The starting design was an 80-residue helical minibinder, set against the ribonuclease VapC from Hyphomicrobiales.

Target: MSGYLLDTSFLSAFAPDRHRLPSHVLTWVDEQRERGSWHTSSIVVLELEKGIAKLKRSGASAKAARIGEWFERLLTEFDQRILAVDVTIAREAGKLEDAAIAKGFNPGLADVVIASTARVNGMSVLTANVRHFAILDVPYLNPFAEGGSA

Starting design: MKKKLTLAEFLVELAKFNNIFSDYYEEAEKIKKELKGTPEYKEKIEKVLKKMSKDLKKFPIFEKLFLAIRESFIMEFLEQ

Folding the sequences together gives this model.
């Protein structure tokens, strides 16, 4: 069944980092909660771990602790929602990256792997960085974007 | 009593929790900007901390996160 694969930009927006989430995003997520499955990628875990390590190294220890607690809660309770990068996904990622390069783009490896994970699993990527995925052949959506005229 | 939430349900509850934290953090930052160094600063920050704690305790599923937020708030606004 299709569903959503959360990239780092979307998932991290829910971290306790003092930024308010818009009410329309909360409403949208609540409306989608019974439609399809919600997953993220082990690459997103890698990026979040790097971000927390950077906070600690920069001396932002109190922020690192509260974001770390948020992160540990996700890992503990939703481990079965975190998709690993297996051989099938890795092969798809290699093909997807080459196709983008052939069109003159320079995608980031993490975005390529996230996109290939979504493609292999028949999912749409939830992201705040639509330009990162617009150059990859994958369905994507930005719930943070306000509803606009077409 | 523990409730098992889906990932989407968890994110909604967390956003409500985090928005409360964000609002009180903003209030505390205004107090710091206007009153730090004055005799009334500490009392006003402690009042914000008390109100924030009361509201965040309404989310028992986030007890550990509440404790981390409380500690970070104390370190940032009440420790010199």
């Amino acid at each position: 069944m299709s569903g959503y694969l959360l990239d780092t930009s979307f998932l991290s927006a829910f971290a306790p980092d003092r930024h308010r989430l818009p009410s329309h995003v909360l409403t949208w997520v609540d409306e989608q909660r019974e439609r399809g499955s919600w997953h993220t990628s082990s690459i997103v875990v890698l990026e979040l771990e790097k971000g927390i390590a950077k906070l600690k190294r920069s001396g932002a220890s109190a922020k690192a602790a509260r974001i770390g607690e948020w992160f540990e809660r996700l890992l503990t309770e939703f481990d079965q929602r975190i998709l690993a990068v297996d051989v099938t996904i890795a092969r798809e990622a290699g093909k997807l990256e080459d196709a983008a390069i052939a069109k003159g783009f320079n995608p980031g490896l993490a975005d390529v792997v996230i996109a290939s994970t979504a493609r292999v699993n028949g999912m749409s990527v939830l992201t705040a960085n639509v330009r990162h995925f617009a150059i990859l052949d994958v369905p994507y959506l930005n719930p943070f974007a306000e509803g606009g005229s077409a | 009593m523990k409730k098992k939430l889906t990932l989407a349900e968890f994110l909604v509850e967390l956003a409500k929790f985090n928005n409360i934290f964000s609002d009180y953090y903003e209030e505390a930052e205004k107090i710091k900007k206007e009153l730090k160094g004055t005799p009334e600063y500490k009392e006003k920050i402690e009042k914000v901390l008390k109100k924030m704690s009361k509201d965040l305790k309404k989310f028992p599923i986030f007890e550990k996160l509440f404790l981390a937020i409380r500690e970070s708030f104390i370190m940032e606004f009440l420790e010199q």

The binder's first helix ran from a hydrophobic patch on the target, around Phe14, Trp38 and Phe78, to a polar target loop carrying Arg18 and Arg20. Its third helix lay along the target helix bearing Arg66 and Glu69. Each candidate was compared with the baseline, the best design up to that point. All structures and effects described here come from computational prediction, and real binding may differ.

## Candidate 1: L11D

For this binder, L11D was predicted to hinder binding. In the first helix, Leu11 had rested against the target's Phe14 and Trp38, while aspartate reached only Phe14. Placing a charge among aromatic rings probably cost more than the shorter side chain could repay.

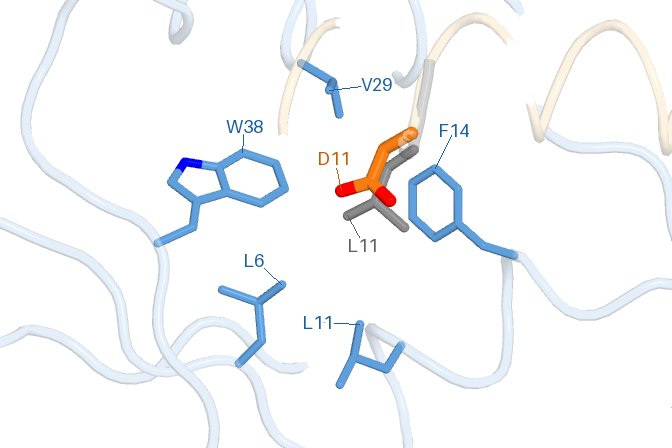
L11D beside target Phe14 and Trp38, with the old side chain gray, the new one orange and target residues blue. In every panel, a dashed line is a polar contact in that particular model; the description keeps to bonds found in a majority of the models.

## Candidate 2: L65F

Against the baseline, L65F came out weaker in the prediction. This third-helix position kept its contact with target Glu69 and added Trp70, but the binder's Val12 and Ala15 lost contacts. The bulky ring may have nudged the first helix out of place.

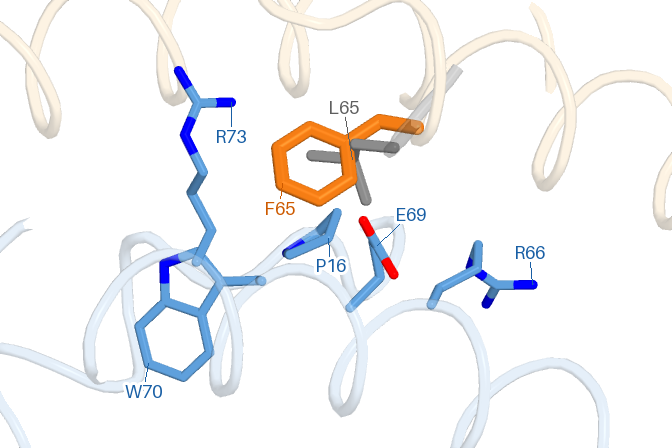
L65F with target Glu69 and Trp70.

## Candidate 3: L7M

With L7M, the binder was expected to bind better. Leu7, early in the first helix, had touched target Trp38 and Phe78. Methionine kept both and extended to Glu77 and Arg81, suggesting that a long, flexible side chain suited the edge of this patch. L7M entered the baseline.

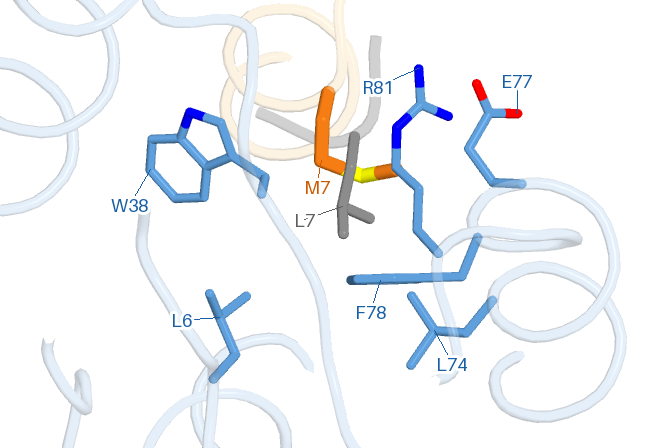
L7M among target Trp38, Glu77, Phe78 and Arg81.

## Candidate 4: L11F

The L11F variant showed essentially unchanged predicted binding. Phenylalanine retained target Phe14 and Trp38 and also reached the target's Leu6, Leu11, Leu74 and Phe78. The pocket apparently had room for a larger hydrophobic group, though contacts lost by binder Ala8 and Ala15 may have offset the gain.

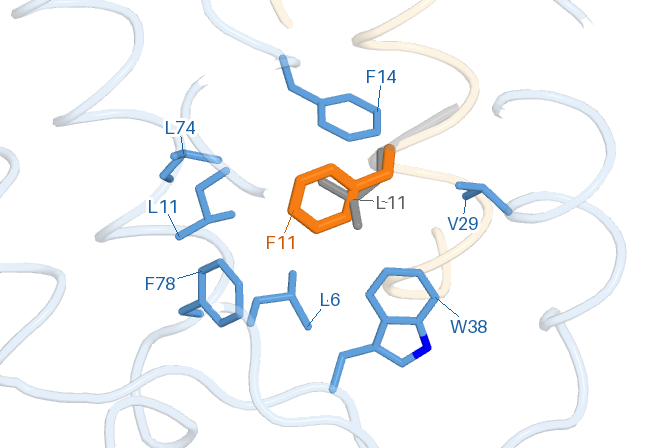
L11F surrounded by target Leu6, Leu11, Phe14, Trp38, Leu74 and Phe78.

## Candidate 5: A68G

A68G hindered binding in the model. Ala68, in the third helix, had sat against target Arg66 and Glu69, whereas glycine only grazed Arg66. Removing the methyl group gave up packing and may also have loosened the helix.

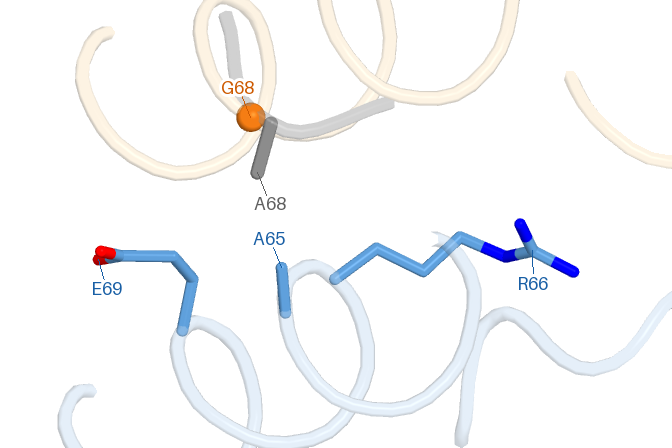
A68G near target Arg66 and Glu69.

## Candidate 6: A8P

A8P and the baseline were computed to be about equivalent. Like alanine, proline touched target Arg33 and Trp38, and it added Val29 and Gln32. Proline is often tolerated near the start of a helix, which may explain why it did no harm.

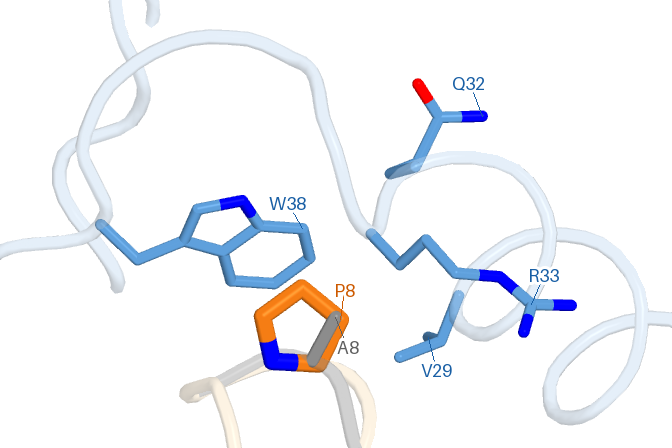
A8P with target Val29, Gln32, Arg33 and Trp38.

## Candidate 7: E76D

With E76D, the binder was expected to bind about equally well. Late in the third helix, glutamate had only brushed target Arg66, and aspartate formed a salt bridge with it. Exposed charge pairs compete with water, so this one may have been worth little.

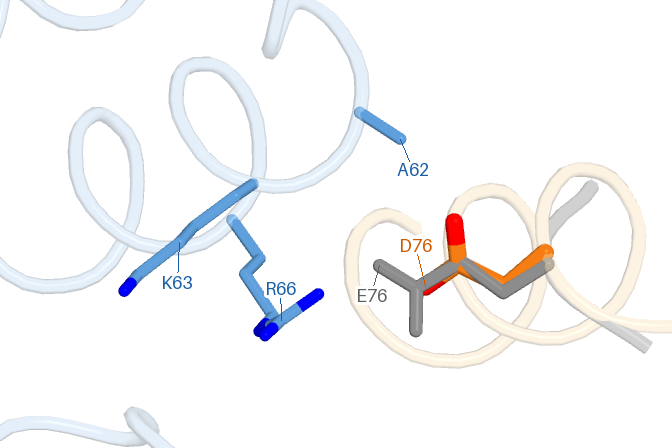
E76D near target Arg66.

## Candidate 8: L5M

The L5M variant showed no real change in predicted binding. From the loop before the first helix, both leucine and methionine made only glancing contact with target Glu77, leaving the mutation little to act on.

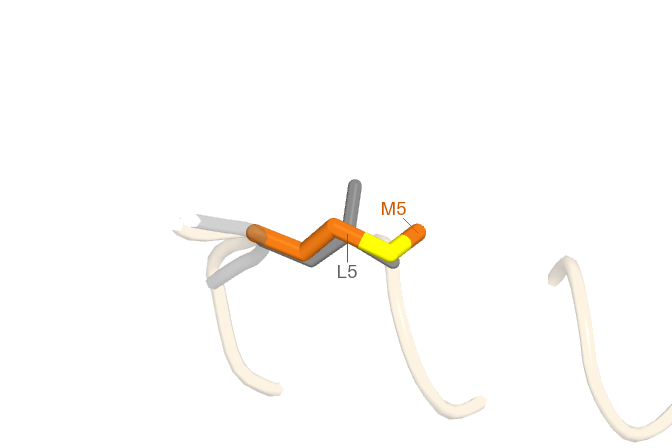
L5M, with no target residue close enough to be drawn.

## Candidate 9: N19G

N19G was binding-neutral in the model. Asn19, in the first helix, had leaned on target Arg20 and hydrogen-bonded to the backbone of Leu21. Glycine lost these contacts, but its own backbone bonded to Arg20, perhaps compensating.

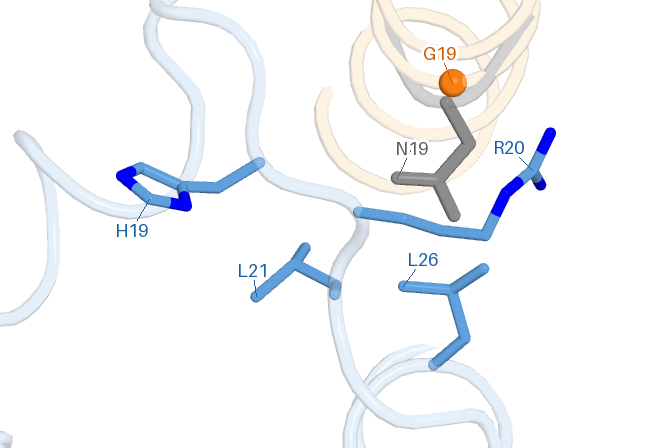
N19G beside target Arg20 and Leu21.

## Candidate 10: S22A

Compared with the baseline, S22A was predicted to be equivalent. Alanine gave up serine's hydrogen bond to the backbone of target Arg18 but nestled against Arg18, His19 and Arg20. A small side chain seemed sufficient at this point in the first helix.

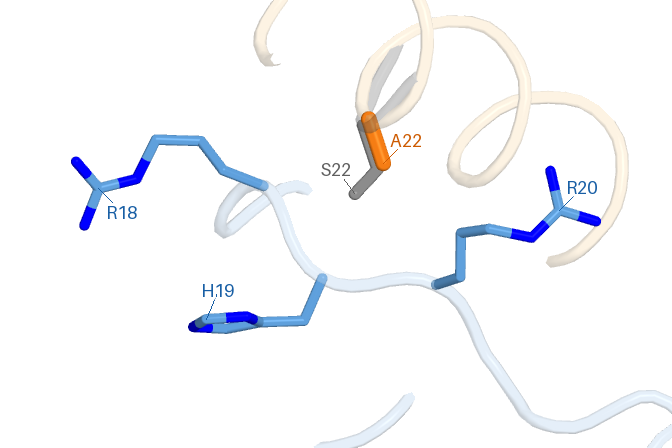
S22A against target Arg18, His19 and Arg20.

## Candidate 11: L11K

With L11K, the binder was expected to bind far worse. Lysine kept target Trp38 but left Phe14, turning to hydrogen-bond with Gln32 and the backbone of Arg33, Arg35 and Gly36. As with aspartate, a charged group seemed a poor substitute for hydrophobic packing, even with new bonds.

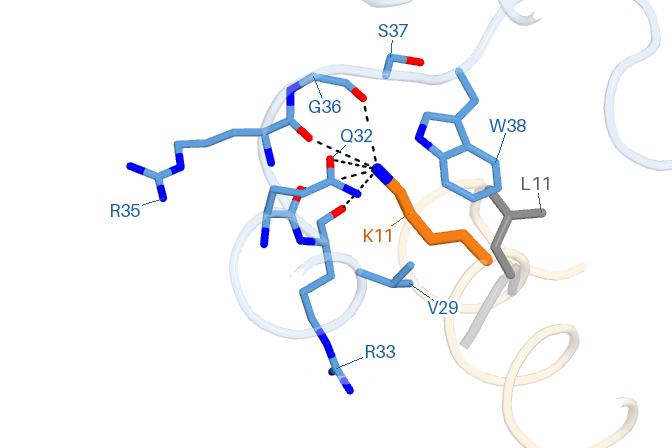
L11K with target Gln32, Arg33, Arg35, Gly36 and Trp38.

## Candidate 12: I61L

The I61L variant showed about the same predicted binding. This binder loop residue hydrogen-bonded to target Arg73 through its backbone, which leucine did just as isoleucine had.

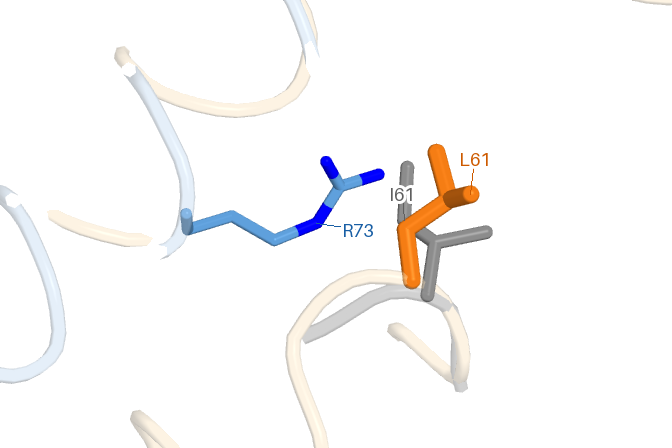
I61L next to target Arg73.

## Candidate 13: D23Y

For this binder, D23Y was computed to be binding-neutral. Tyrosine replaced a salt bridge to target Arg20 with packing against the same residue. Meanwhile binder Glu26, a turn further along the first helix, paired with Arg20 and may have covered the loss.

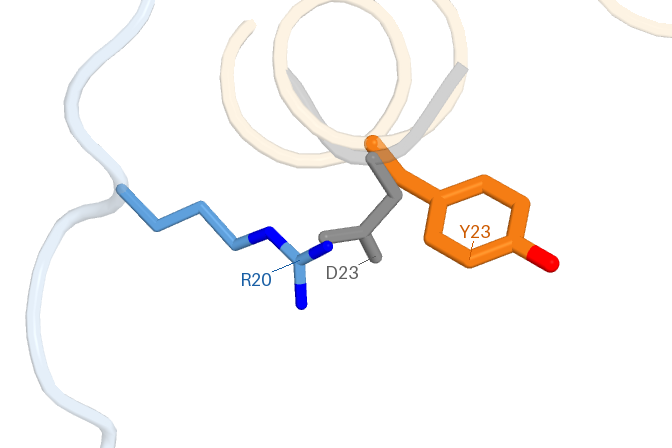
D23Y beside target Arg20.

## Candidate 14: N19H

N19H roughly matched the baseline in the prediction. Histidine preserved asparagine's contact with target Arg20 and its bond to the Leu21 backbone, adding packing against Leu21 and Leu26. Since glycine had also been neutral, this position appeared permissive.

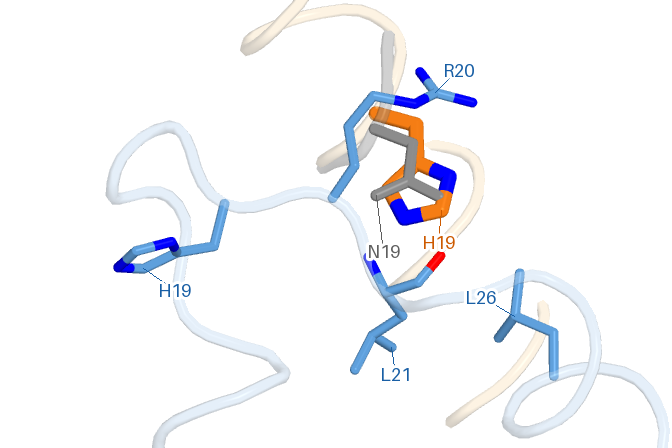
N19H with target Arg20, Leu21 and Leu26.

## Candidate 15: I69G

With I69G, the binder was expected to bind worse. Ile69 had packed against target Arg66, which glycine hardly reached, and binder Phe21 lost its contact with target Pro16. New salt bridges to target Arg18 did not rescue it. As at position 68, glycine probably cost both packing and stability in the third helix.

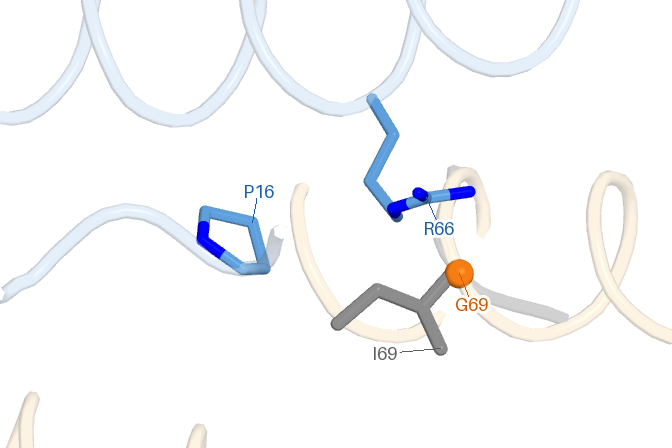
I69G near target Pro16 and Arg66.

## Candidate 16: Y25R

The Y25R variant left predicted binding about where it was. Tyr25, in the first helix, had lain against target Arg18, while arginine found no lasting partner. The tyrosine's contact apparently contributed little.

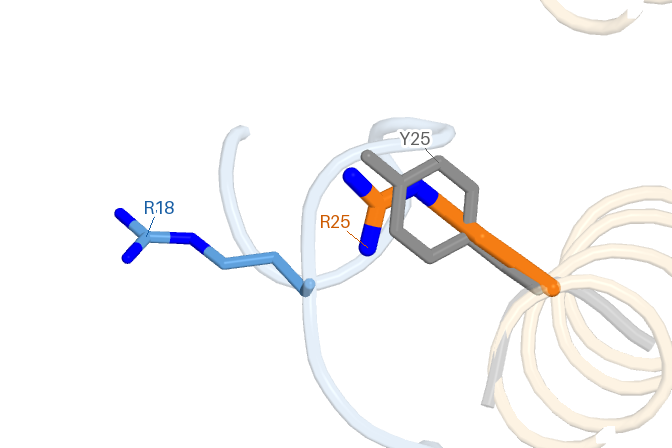
Y25R near target Arg18.

## Candidate 17: F62V

F62V was predicted to hinder binding severely. From its loop, Phe62 had packed against target Arg73, which valine scarcely touched. Binder Met7 and Phe10 also lost contact with target Glu77. The ring may have both offered arginine a flat surface and braced neighboring parts of the binder.

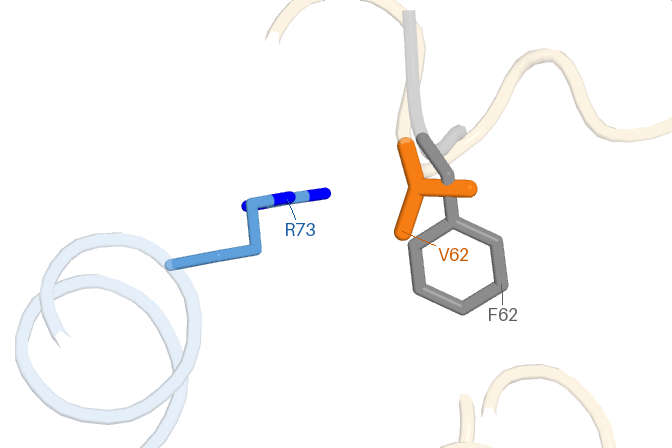
F62V beside target Arg73.

## Candidate 18: E26N

Against the baseline, E26N was computed to be stronger. Glu26 had made no consistent target contact, whereas asparagine hydrogen-bonded to the backbone of target Arg18. Binder Asn18, Phe21 and Ser22 also gained contacts along that loop, though Ala68 lost target Arg66. The short, neutral amide plausibly helped secure this stretch of the first helix, and E26N was kept.

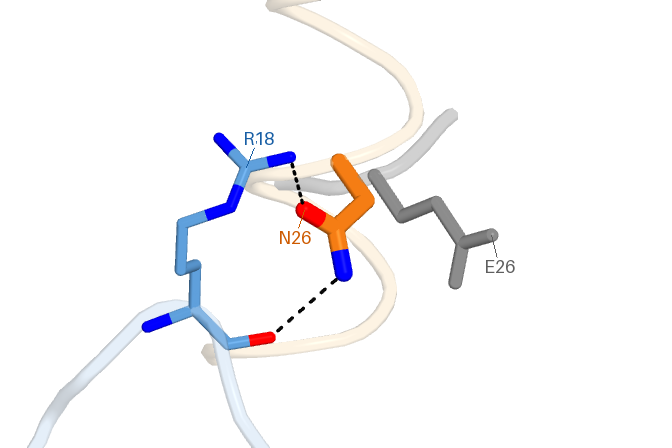
E26N next to target Arg18.

## The final design

The best design overall carried L7M+E26N. It was predicted to bind far better than the starting design, with a confidently modelled interface.

Final design: MKKKLTMAEFLVELAKFNNIFSDYYNEAEKIKKELKGTPEYKEKIEKVLKKMSKDLKKFPIFEKLFLAIRESFIMEFLEQ

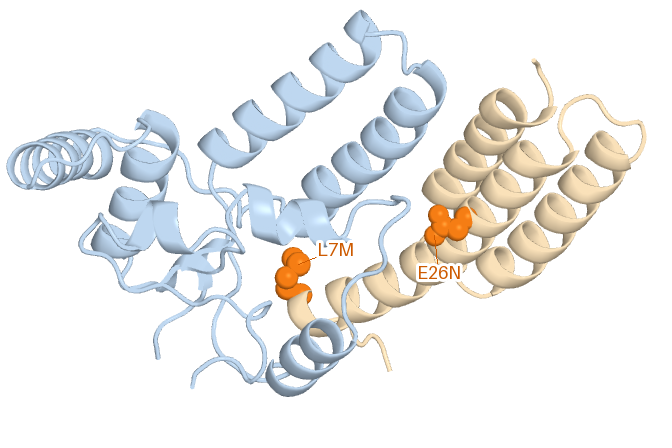
The whole final complex, with the target pale blue, the binder pale orange and the side chains of L7M+E26N as orange spheres.

## What this target wants

The predictions favored a hydrophobic anchor early in the binder's first helix: methionine at position 7, reaching target Trp38, Phe78 and Arg81, and leucine or phenylalanine at position 11, against target Phe14 and Trp38. Either sign of charge at position 11 was disfavored.

Along the target's Arg18 loop, they favored asparagine at binder position 26, bonded to the target backbone. Binder positions 19, 22, 23 and 25 tolerated the mutations tried, and an added salt bridge from position 76 brought no clear benefit.

On the other side of the interface, the predictions favored keeping the binder's Phe62 ring against target Arg73, along with Leu65, Ala68 and Ile69 on the third helix. The changes to avoid there were valine at 62, phenylalanine at 65 and glycine at 68 or 69. Throughout, extra contacts were no guarantee of better predicted binding, and each side chain's size and polarity had to suit its surroundings.